# Side-chain preferences at a nanobody interface with an SMI1/KNR4 family protein

The surface covered by the nanobody, on a bacterial SMI1/KNR4 family protein, comprised helices near the two ends of the target chain and a loop following the first helix. It combined leucines and a tyrosine with small, polar and acidic residues.

Target sequence: MNKVELKQLLISSGVPKDLFSLDGGLPNESLCLNNADGIWEVYYSERGMKSQLQKFTSEEEACNYFYKNVLELLS

Starting nanobody: QLQLVETGGGLVKPGGSLRLSCVVSGFPIEDLQMAWVRQAPGKELEWVSTIIPKRGKIYYEDSVRGRFTISTDNAKNTLYLQMSSLKPEDTAVYYCARLSLLLDYYWGGPPPWGQGTQVTVSS

Predicted complex (target, then binder):
């Protein structure tokens, strides 16, 4: 899946918006997706820090990883 | 193995109250992220509320905030939705679901909920 499909899936399923960010940053207690110069990142953000950072060269891999982990990483 | 049974719906007048129940089998409810969703006739499924017991987090869709309260009873393995100040636009079939399986549903998985319970708000 791509980022647009991922966003629609999270919204439609009712994952609360404050549990995730698809535009990076350091929101509190959120799983985050970011693209920095062509490298896709998935990380958990808490207290202004990134944790469990994973990097991907593919949007599809990053979005599939995000989809599989969004609830497990937040539990 | 996860089984869900929604009950407690009915016919009420505007301003009335109902408490919906969702009995969970197969998993301890304290280990689950749970949601209430609803579907009015001819409308899309709409998210209502989410509870994440391990984080102590509760979330509501804006139109129900202040009127609905989601909660759990771990001893009864039951999820609740206390609804008050009910309006005609709250008329729908209400479903409970595990949030991970609801996510899977939107990506082509099977419906994760039970049979649902009808709430009708009418004069």
């Amino acid at each position: 899946m791509n980022k647009v499909e991922l966003k629609q899936l999270l919204i439609s399923s009712g994952v609360p918006k404050d549990l995730f960010s698809l535009d990076g940053g350091l929101p509190n207690e959120s799983l985050c997706l970011n693209n920095a110069d062509g490298i896709w990142e998935v990380y958990y953000s808490e207290r202004g820090m990134k944790s469990q950072l994973q990097k991907f060269t593919s949007e599809e891999e990053a979005c599939n990883y995000f989809y599989k982990n969004v609830l497990e990483l937040l539990s | 193995q996860l089984q869900l049974v929604e009950t407690g719906g009915g016919l009420v007048k505007p301003g009335g109250s109902l408490r919906l129940s969702c009995v969970v089998s197969g998993f301890p409810i304290e280990d689950l992220q749970m949601a209430w969703v609803r579907q009015a006739p001819g409308k899309e499924l709409e998210w209502v509320s989410t509870i994440i017991p391990k984080r102590g987090k509760i979330y509501y869709e804006d139109s129900v905030r202040g009127r609905f309260t989601i909660s759990t009873d771990n001893a009864k393995n039951t999820l609740y939705l206390q609804m008050s100040s009910l309006k005609p636009e709250d008329t729908a079939v209400y479903y409970c679901a595990r949030l991970s399986l609801l996510l899977d549903y939107y990506w082509g998985g099977p419906p994760p909920w039970g049979q649902g319970t009808q709430v009708t708000v009418s004069s």

Residues were numbered sequentially along each chain, without an antibody numbering scheme. Initially, the binder's CDR3 lay against target Leu9, Ser13, Tyr67 and their neighbours, while CDR2 and framework Trp47 met the stretch from target Gly14 to Asp18. All structures and outcomes reflected a computational prediction of the interface, and none was measured in a laboratory. Each candidate was compared with the parent, the best design up to that point.

## CDR2 and the target loop

Binder Thr50, which rested on target Pro16, was mutated to Phe. Predicted binding was far weaker, and the candidate could not be placed on the target with confidence. An aromatic ring was probably too large for the space against the loop.

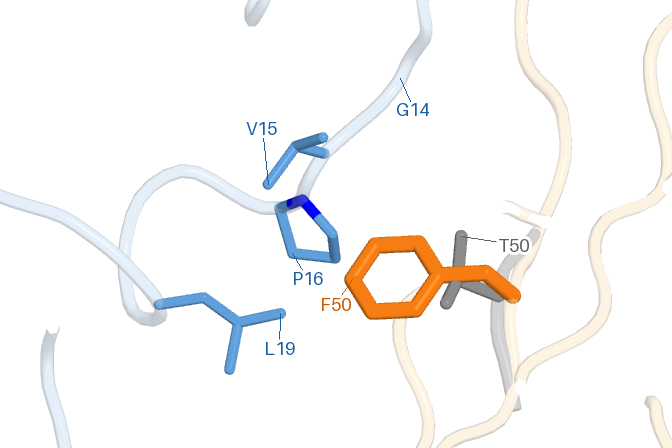
Binder Thr50 to Phe is laid onto the parent's pose near target Gly14, Val15, Pro16 and Leu19, with the old side chain gray, the new one orange and target residues blue. Only one of the repeated predictions is pictured each time, with dashes for its possible hydrogen bonds; only those that persist from model to model count as bonds in the text.

The mutation Tyr59 to Gly removed a binder ring that lay against target Pro16 and Asp18. Expected affinity was about the same, and the parent was retained. Gly59 made no lasting contact, but binder Trp47, Arg55 and Lys57 gained contacts with target Ser13, Leu19 and Asp18, respectively, which may have compensated.

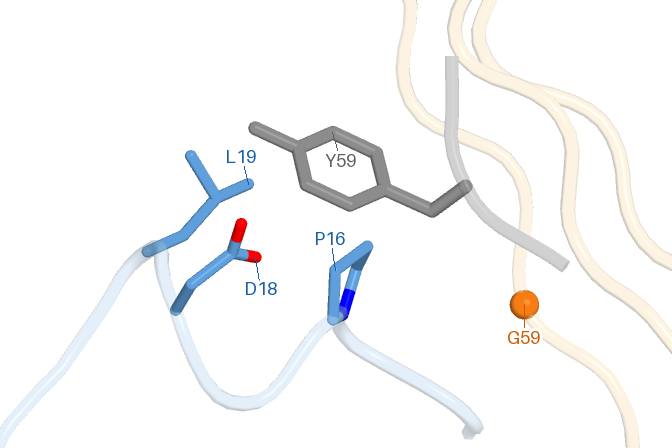
Binder Tyr59 to Gly is shown with target Pro16, Asp18 and Leu19.

## CDR3 and the target helices

Binder Leu103 sat among target Leu9, Leu10, Ser13 and Val15, and was changed to Ile. This was expected to reduce affinity and was not kept. Ile103 reached target Tyr67 and Leu71 but lost Leu10, suggesting that branching nearer the backbone fitted this hydrophobic patch less well.

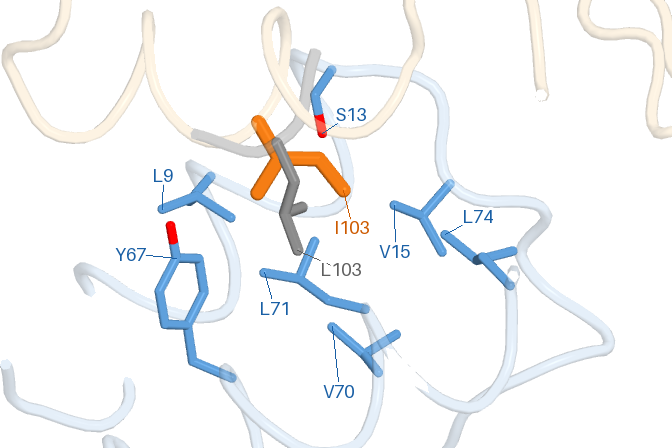
Binder Leu103 to Ile is shown among target Leu9, Ser13, Val15, Tyr67 and Leu71.

The next candidate changed binder Asp104, which hydrogen-bonded to target Tyr67, to Lys. Predicted binding was far stronger, and this candidate became the parent. Lys104 lay against target Leu71, and binder Leu103 gained contact with target Val70. Lysine's hydrocarbon stem plausibly suited this nonpolar surface better than a short carboxylate, which is costly to shield from water.

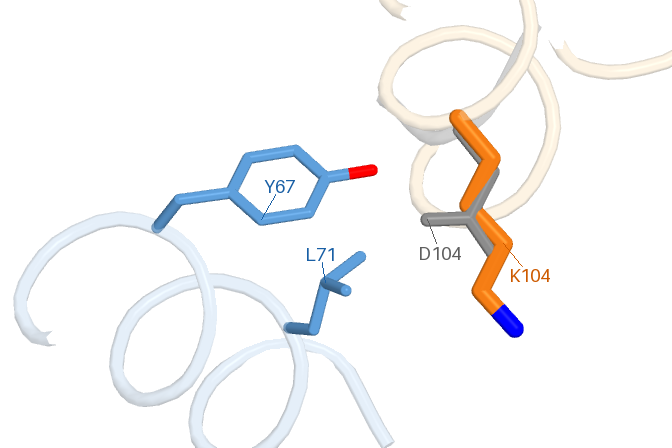
Binder Asp104 to Lys is shown beside target Tyr67 and Leu71.

Binder Tyr106, covering target Leu9, Ser12 and Ser13, was mutated to Asp. A large loss of predicted affinity followed. The nanobody adopted a different pose in which Asp106 had no stable partner, probably because a small charged group could not replace the ring's broad contact with the helix.

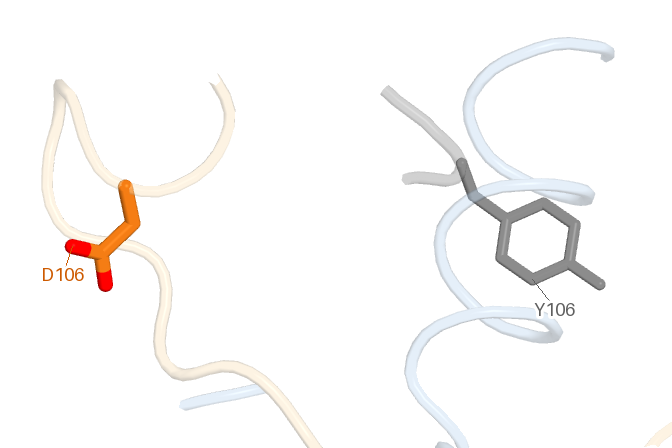
Binder Tyr106 to Asp is shown with the parent laid onto the candidate's pose and no target residue near enough to draw.

Binder Ser100 only grazed target Leu71 and Leu74 before its mutation to Glu. The change was expected to enhance affinity and was carried forward with Lys104. Glu100 settled against target Leu74 and Ser75, so its longer reach toward the end of the chain may have supplied the gain.

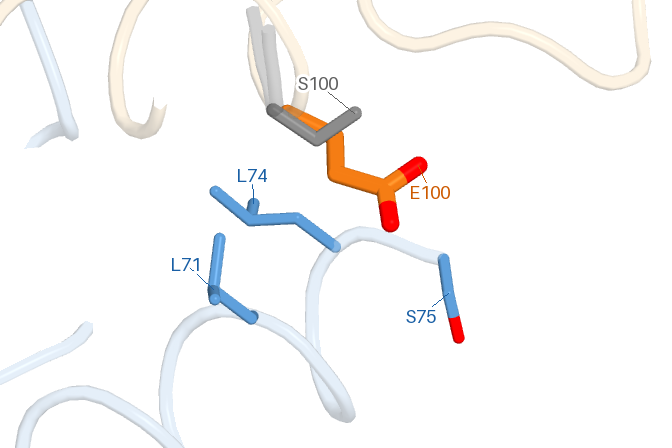
Binder Ser100 to Glu is shown with target Leu71, Leu74 and Ser75.

Binder Lys104, in contact with target Leu71, was then changed to Val. Predicted binding was essentially unchanged, and Lys stayed. Valine touched the same leucine, implying that the earlier gain owed more to nonpolar contact, or to removing aspartate, than to positive charge.

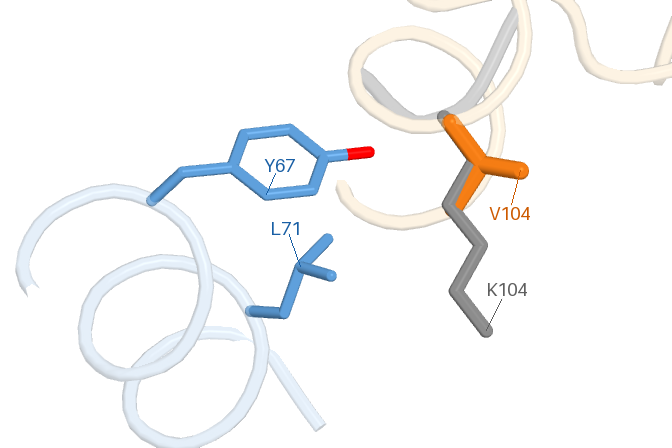
Binder Lys104 to Val is shown beside target Tyr67 and Leu71.

Tyr106 to Asp was tried again in the parent containing Glu100, where the binder's ring still covered target Leu9, Ser12 and Ser13. Predicted binding was again much weaker. No reliable pose emerged this time, reinforcing the inference that the ring helped seat CDR3.

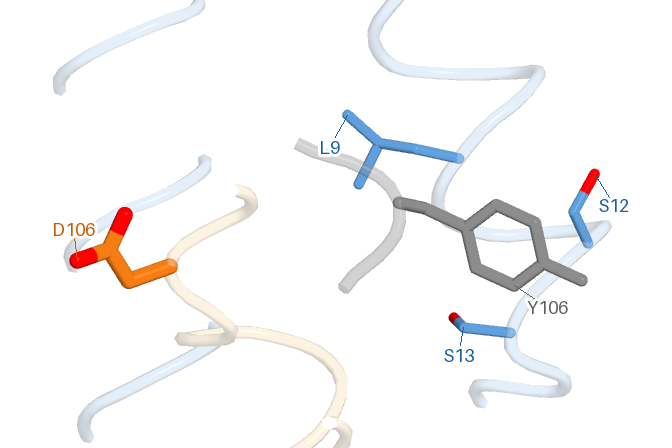
Binder Tyr106 to Asp is laid onto the parent's pose beside target Leu9, Ser12 and Ser13.

## The loop and helix surfaces shared by CDR2 and CDR3

Leu99 to Trp enlarged a binder side chain that touched target Leu74. The mutation was expected to reduce affinity sharply. Trp99 contacted target Gly14, Val15 and Leu71 and hydrogen-bonded to the backbone of Ser13 and Gly14. Elsewhere, binder Trp47 and Tyr59 reached target Pro16 and Leu19, respectively, and binder Asp62 formed a salt bridge with target Lys17. However, binder Ile52 left target Pro16, and Tyr59 lost its packing and hydrogen bond with target Asp18. The bulky indole apparently disturbed the seating of CDR2 at a cost the new contacts did not repay.

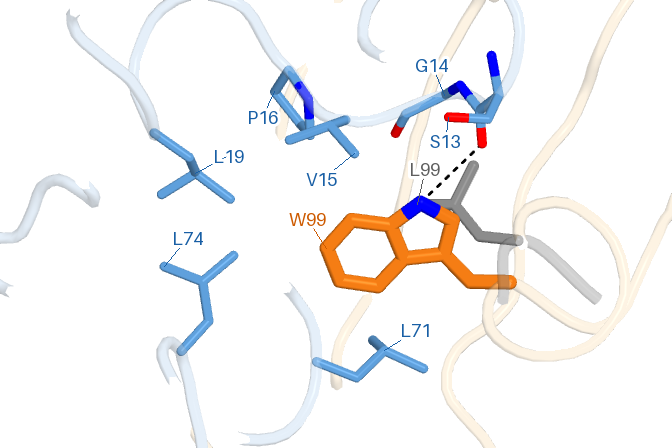
Binder Leu99 to Trp is shown with target Ser13 through Pro16, Leu19, Leu71 and Leu74.

In CDR2, Tyr59, which touched target Pro16 and Asp18 and hydrogen-bonded to the latter, was mutated to His. Predicted affinity hardly moved, so Tyr remained. His59 kept only Pro16, while binder Lys57 gained target Leu19 and binder Leu103 lost target Val15. Together with the glycine candidate, this suggested that the tyrosine's contacts were dispensable.

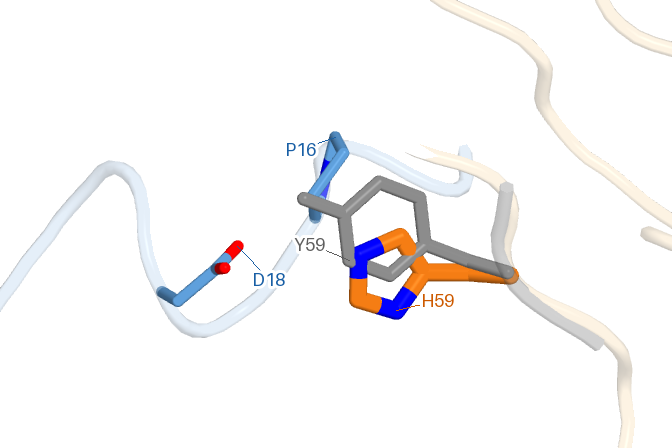
Binder Tyr59 to His is shown with target Pro16 and Asp18.

In CDR3, Leu102 rested on target Ser13 and was changed to Tyr. The candidate's predicted binding was far weaker, with no dependable placement on the target. The longer, rigid ring may have crowded the helix, although no contacts were available to confirm this.

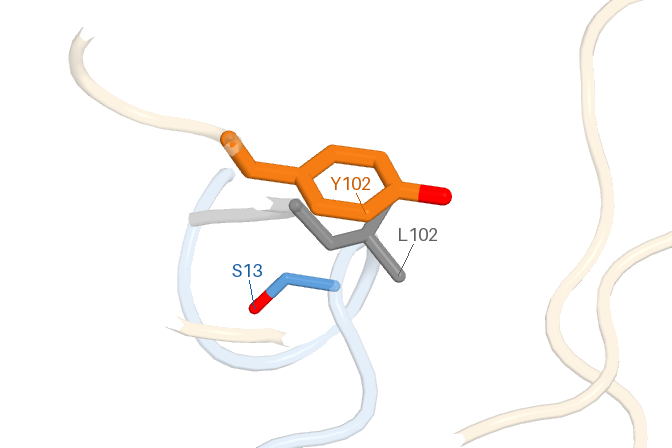
Binder Leu102 to Tyr is laid onto the parent's pose beside target Ser13.

Binder Arg98, which only brushed target Leu74 and Ser75, was mutated to Ile. Expected affinity fell steeply. Ile98 made no persistent target contact, but losing such marginal contacts did not explain so large an effect. Arginine may instead have supported the shape of CDR3.

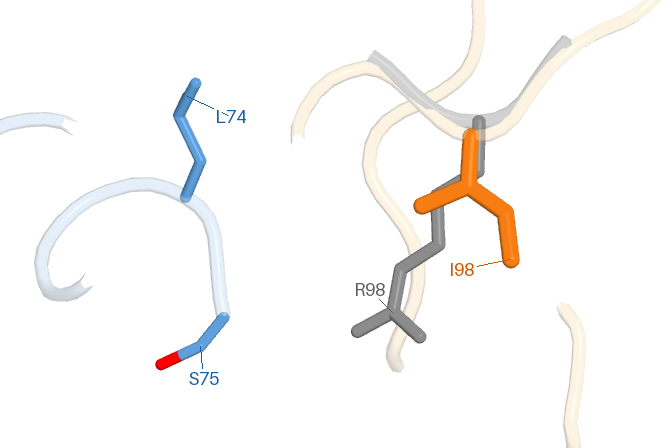
Binder Arg98 to Ile is shown with target Leu74 and Ser75.

## CDR3 at the target's amino terminus

Binder Trp107 spanned target Met1, Glu5, Leu9 and Tyr67, and was mutated to Ile. Predicted binding was weaker. Ile107 retained only Tyr67, and binder Leu103 lost target Leu10 and Val70. The smaller side chain seemed unable to bridge the helices or hold its neighbour in place.

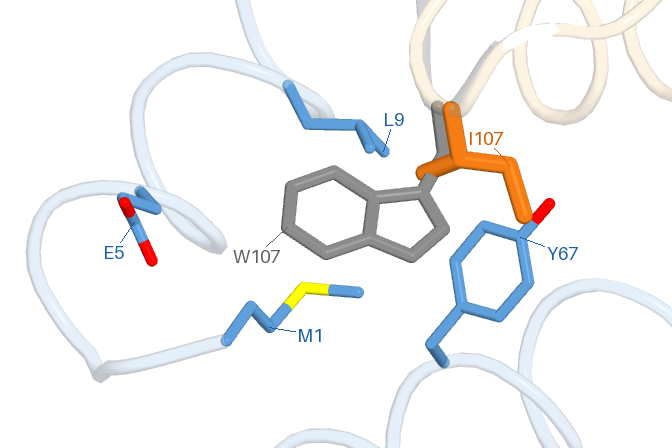
Binder Trp107 to Ile is shown with target Met1, Glu5, Leu9 and Tyr67.

Trp107 to Phe put a different aromatic group at the same binder position. This too was expected to reduce affinity, and Trp was retained. Phe107 kept target Met1, Leu9 and Tyr67 but missed Glu5, and binder Leu103 again lost target Leu10. The full size of the indole therefore appeared to matter, beyond aromatic character alone.

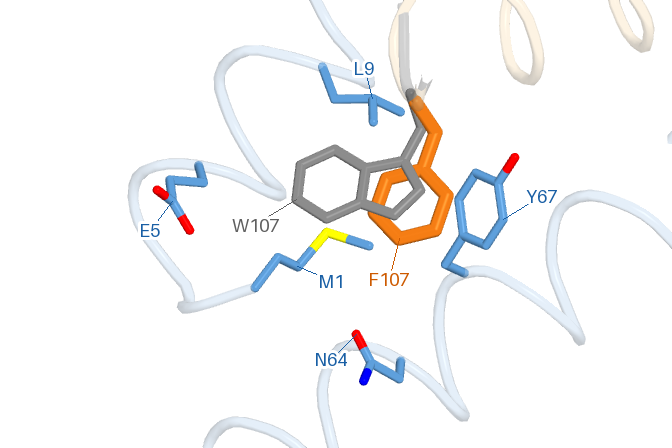
Binder Trp107 to Phe is shown with target Met1, Glu5, Leu9, Asn64 and Tyr67.

## The CDR2 edge of the interface

Binder Arg55, lying against target Leu19, was changed to Trp. Predicted binding was comparable to that of the parent, which was kept. Trp55 touched target Leu19 and Leu73, and binder Gln33 gained a hydrogen bond to the backbone of target Leu74. Either long side chain could apparently cover Leu19, and the added contacts brought no clear benefit.

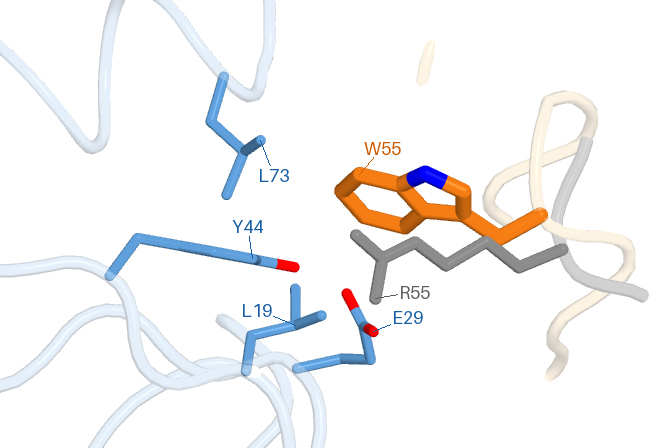
Binder Arg55 to Trp is shown with target Leu19, Glu29, Tyr44 and Leu73.

Binder Ile58, which had no consistent contact with the target, was mutated to Thr. Predicted binding was stronger, and the mutation was adopted. Thr58 also stayed clear of the target, but binder Arg55 gained hydrogen bonds to target Tyr44 and the backbone of Glu29. The effect was presumably indirect, perhaps through a small adjustment of CDR2.

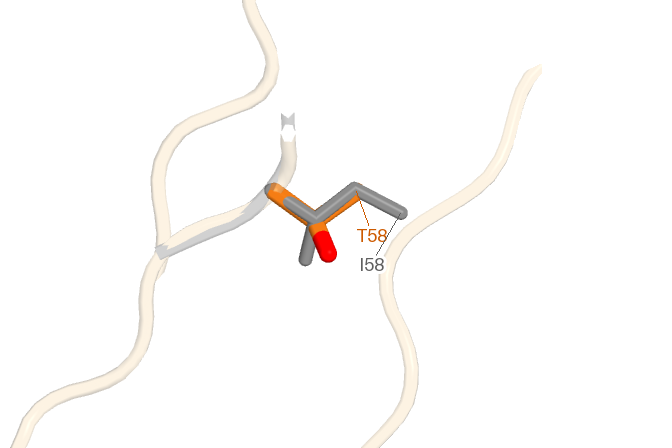
Binder Ile58 to Thr is shown with no target residue close enough to draw.

## The interface as a whole

The best design combined Asp104 to Lys, Ser100 to Glu and Ile58 to Thr. Its interface was modelled with confidence, and its predicted binding was far stronger than that of the starting nanobody.

Final sequence: QLQLVETGGGLVKPGGSLRLSCVVSGFPIEDLQMAWVRQAPGKELEWVSTIIPKRGKTYYEDSVRGRFTISTDNAKNTLYLQMSSLKPEDTAVYYCARLELLLKYYWGGPPPWGQGTQVTVSS

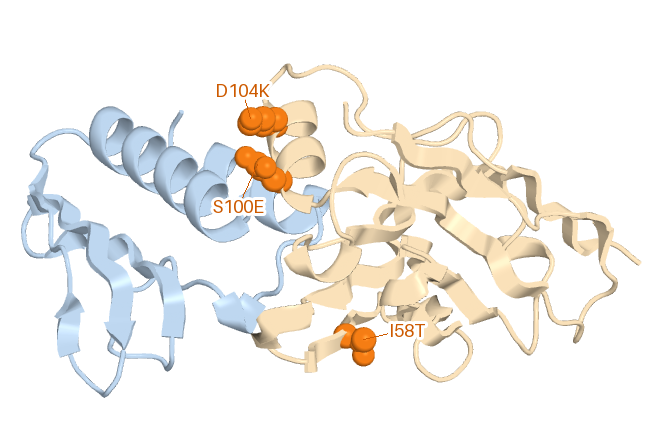
The whole final complex is shown with the target pale blue, the binder pale orange and the mutated side chains Thr58, Glu100 and Lys104 as orange spheres.

The predictions favored a binder whose CDR3 covered the target helices with closely fitted hydrophobic groups: Leu at 99, 102 and 103, Tyr at 106 and Trp at 107. They preferred Lys or Val to Asp at 104, beside target Leu71, and Glu to Ser at 100, beside target Leu74 and Ser75. Binder Arg98 was worth keeping despite its slight contact. In CDR2, they favored the small Thr50 against the target loop and Thr at the noncontacting position 58, while positions 55 and 59 tolerated the replacements tried. The changes to avoid, by these predictions, were bulky aromatics at 50, 99 and 102, Asp at 104 or 106, Ile at 98 or 103, and smaller side chains at 107.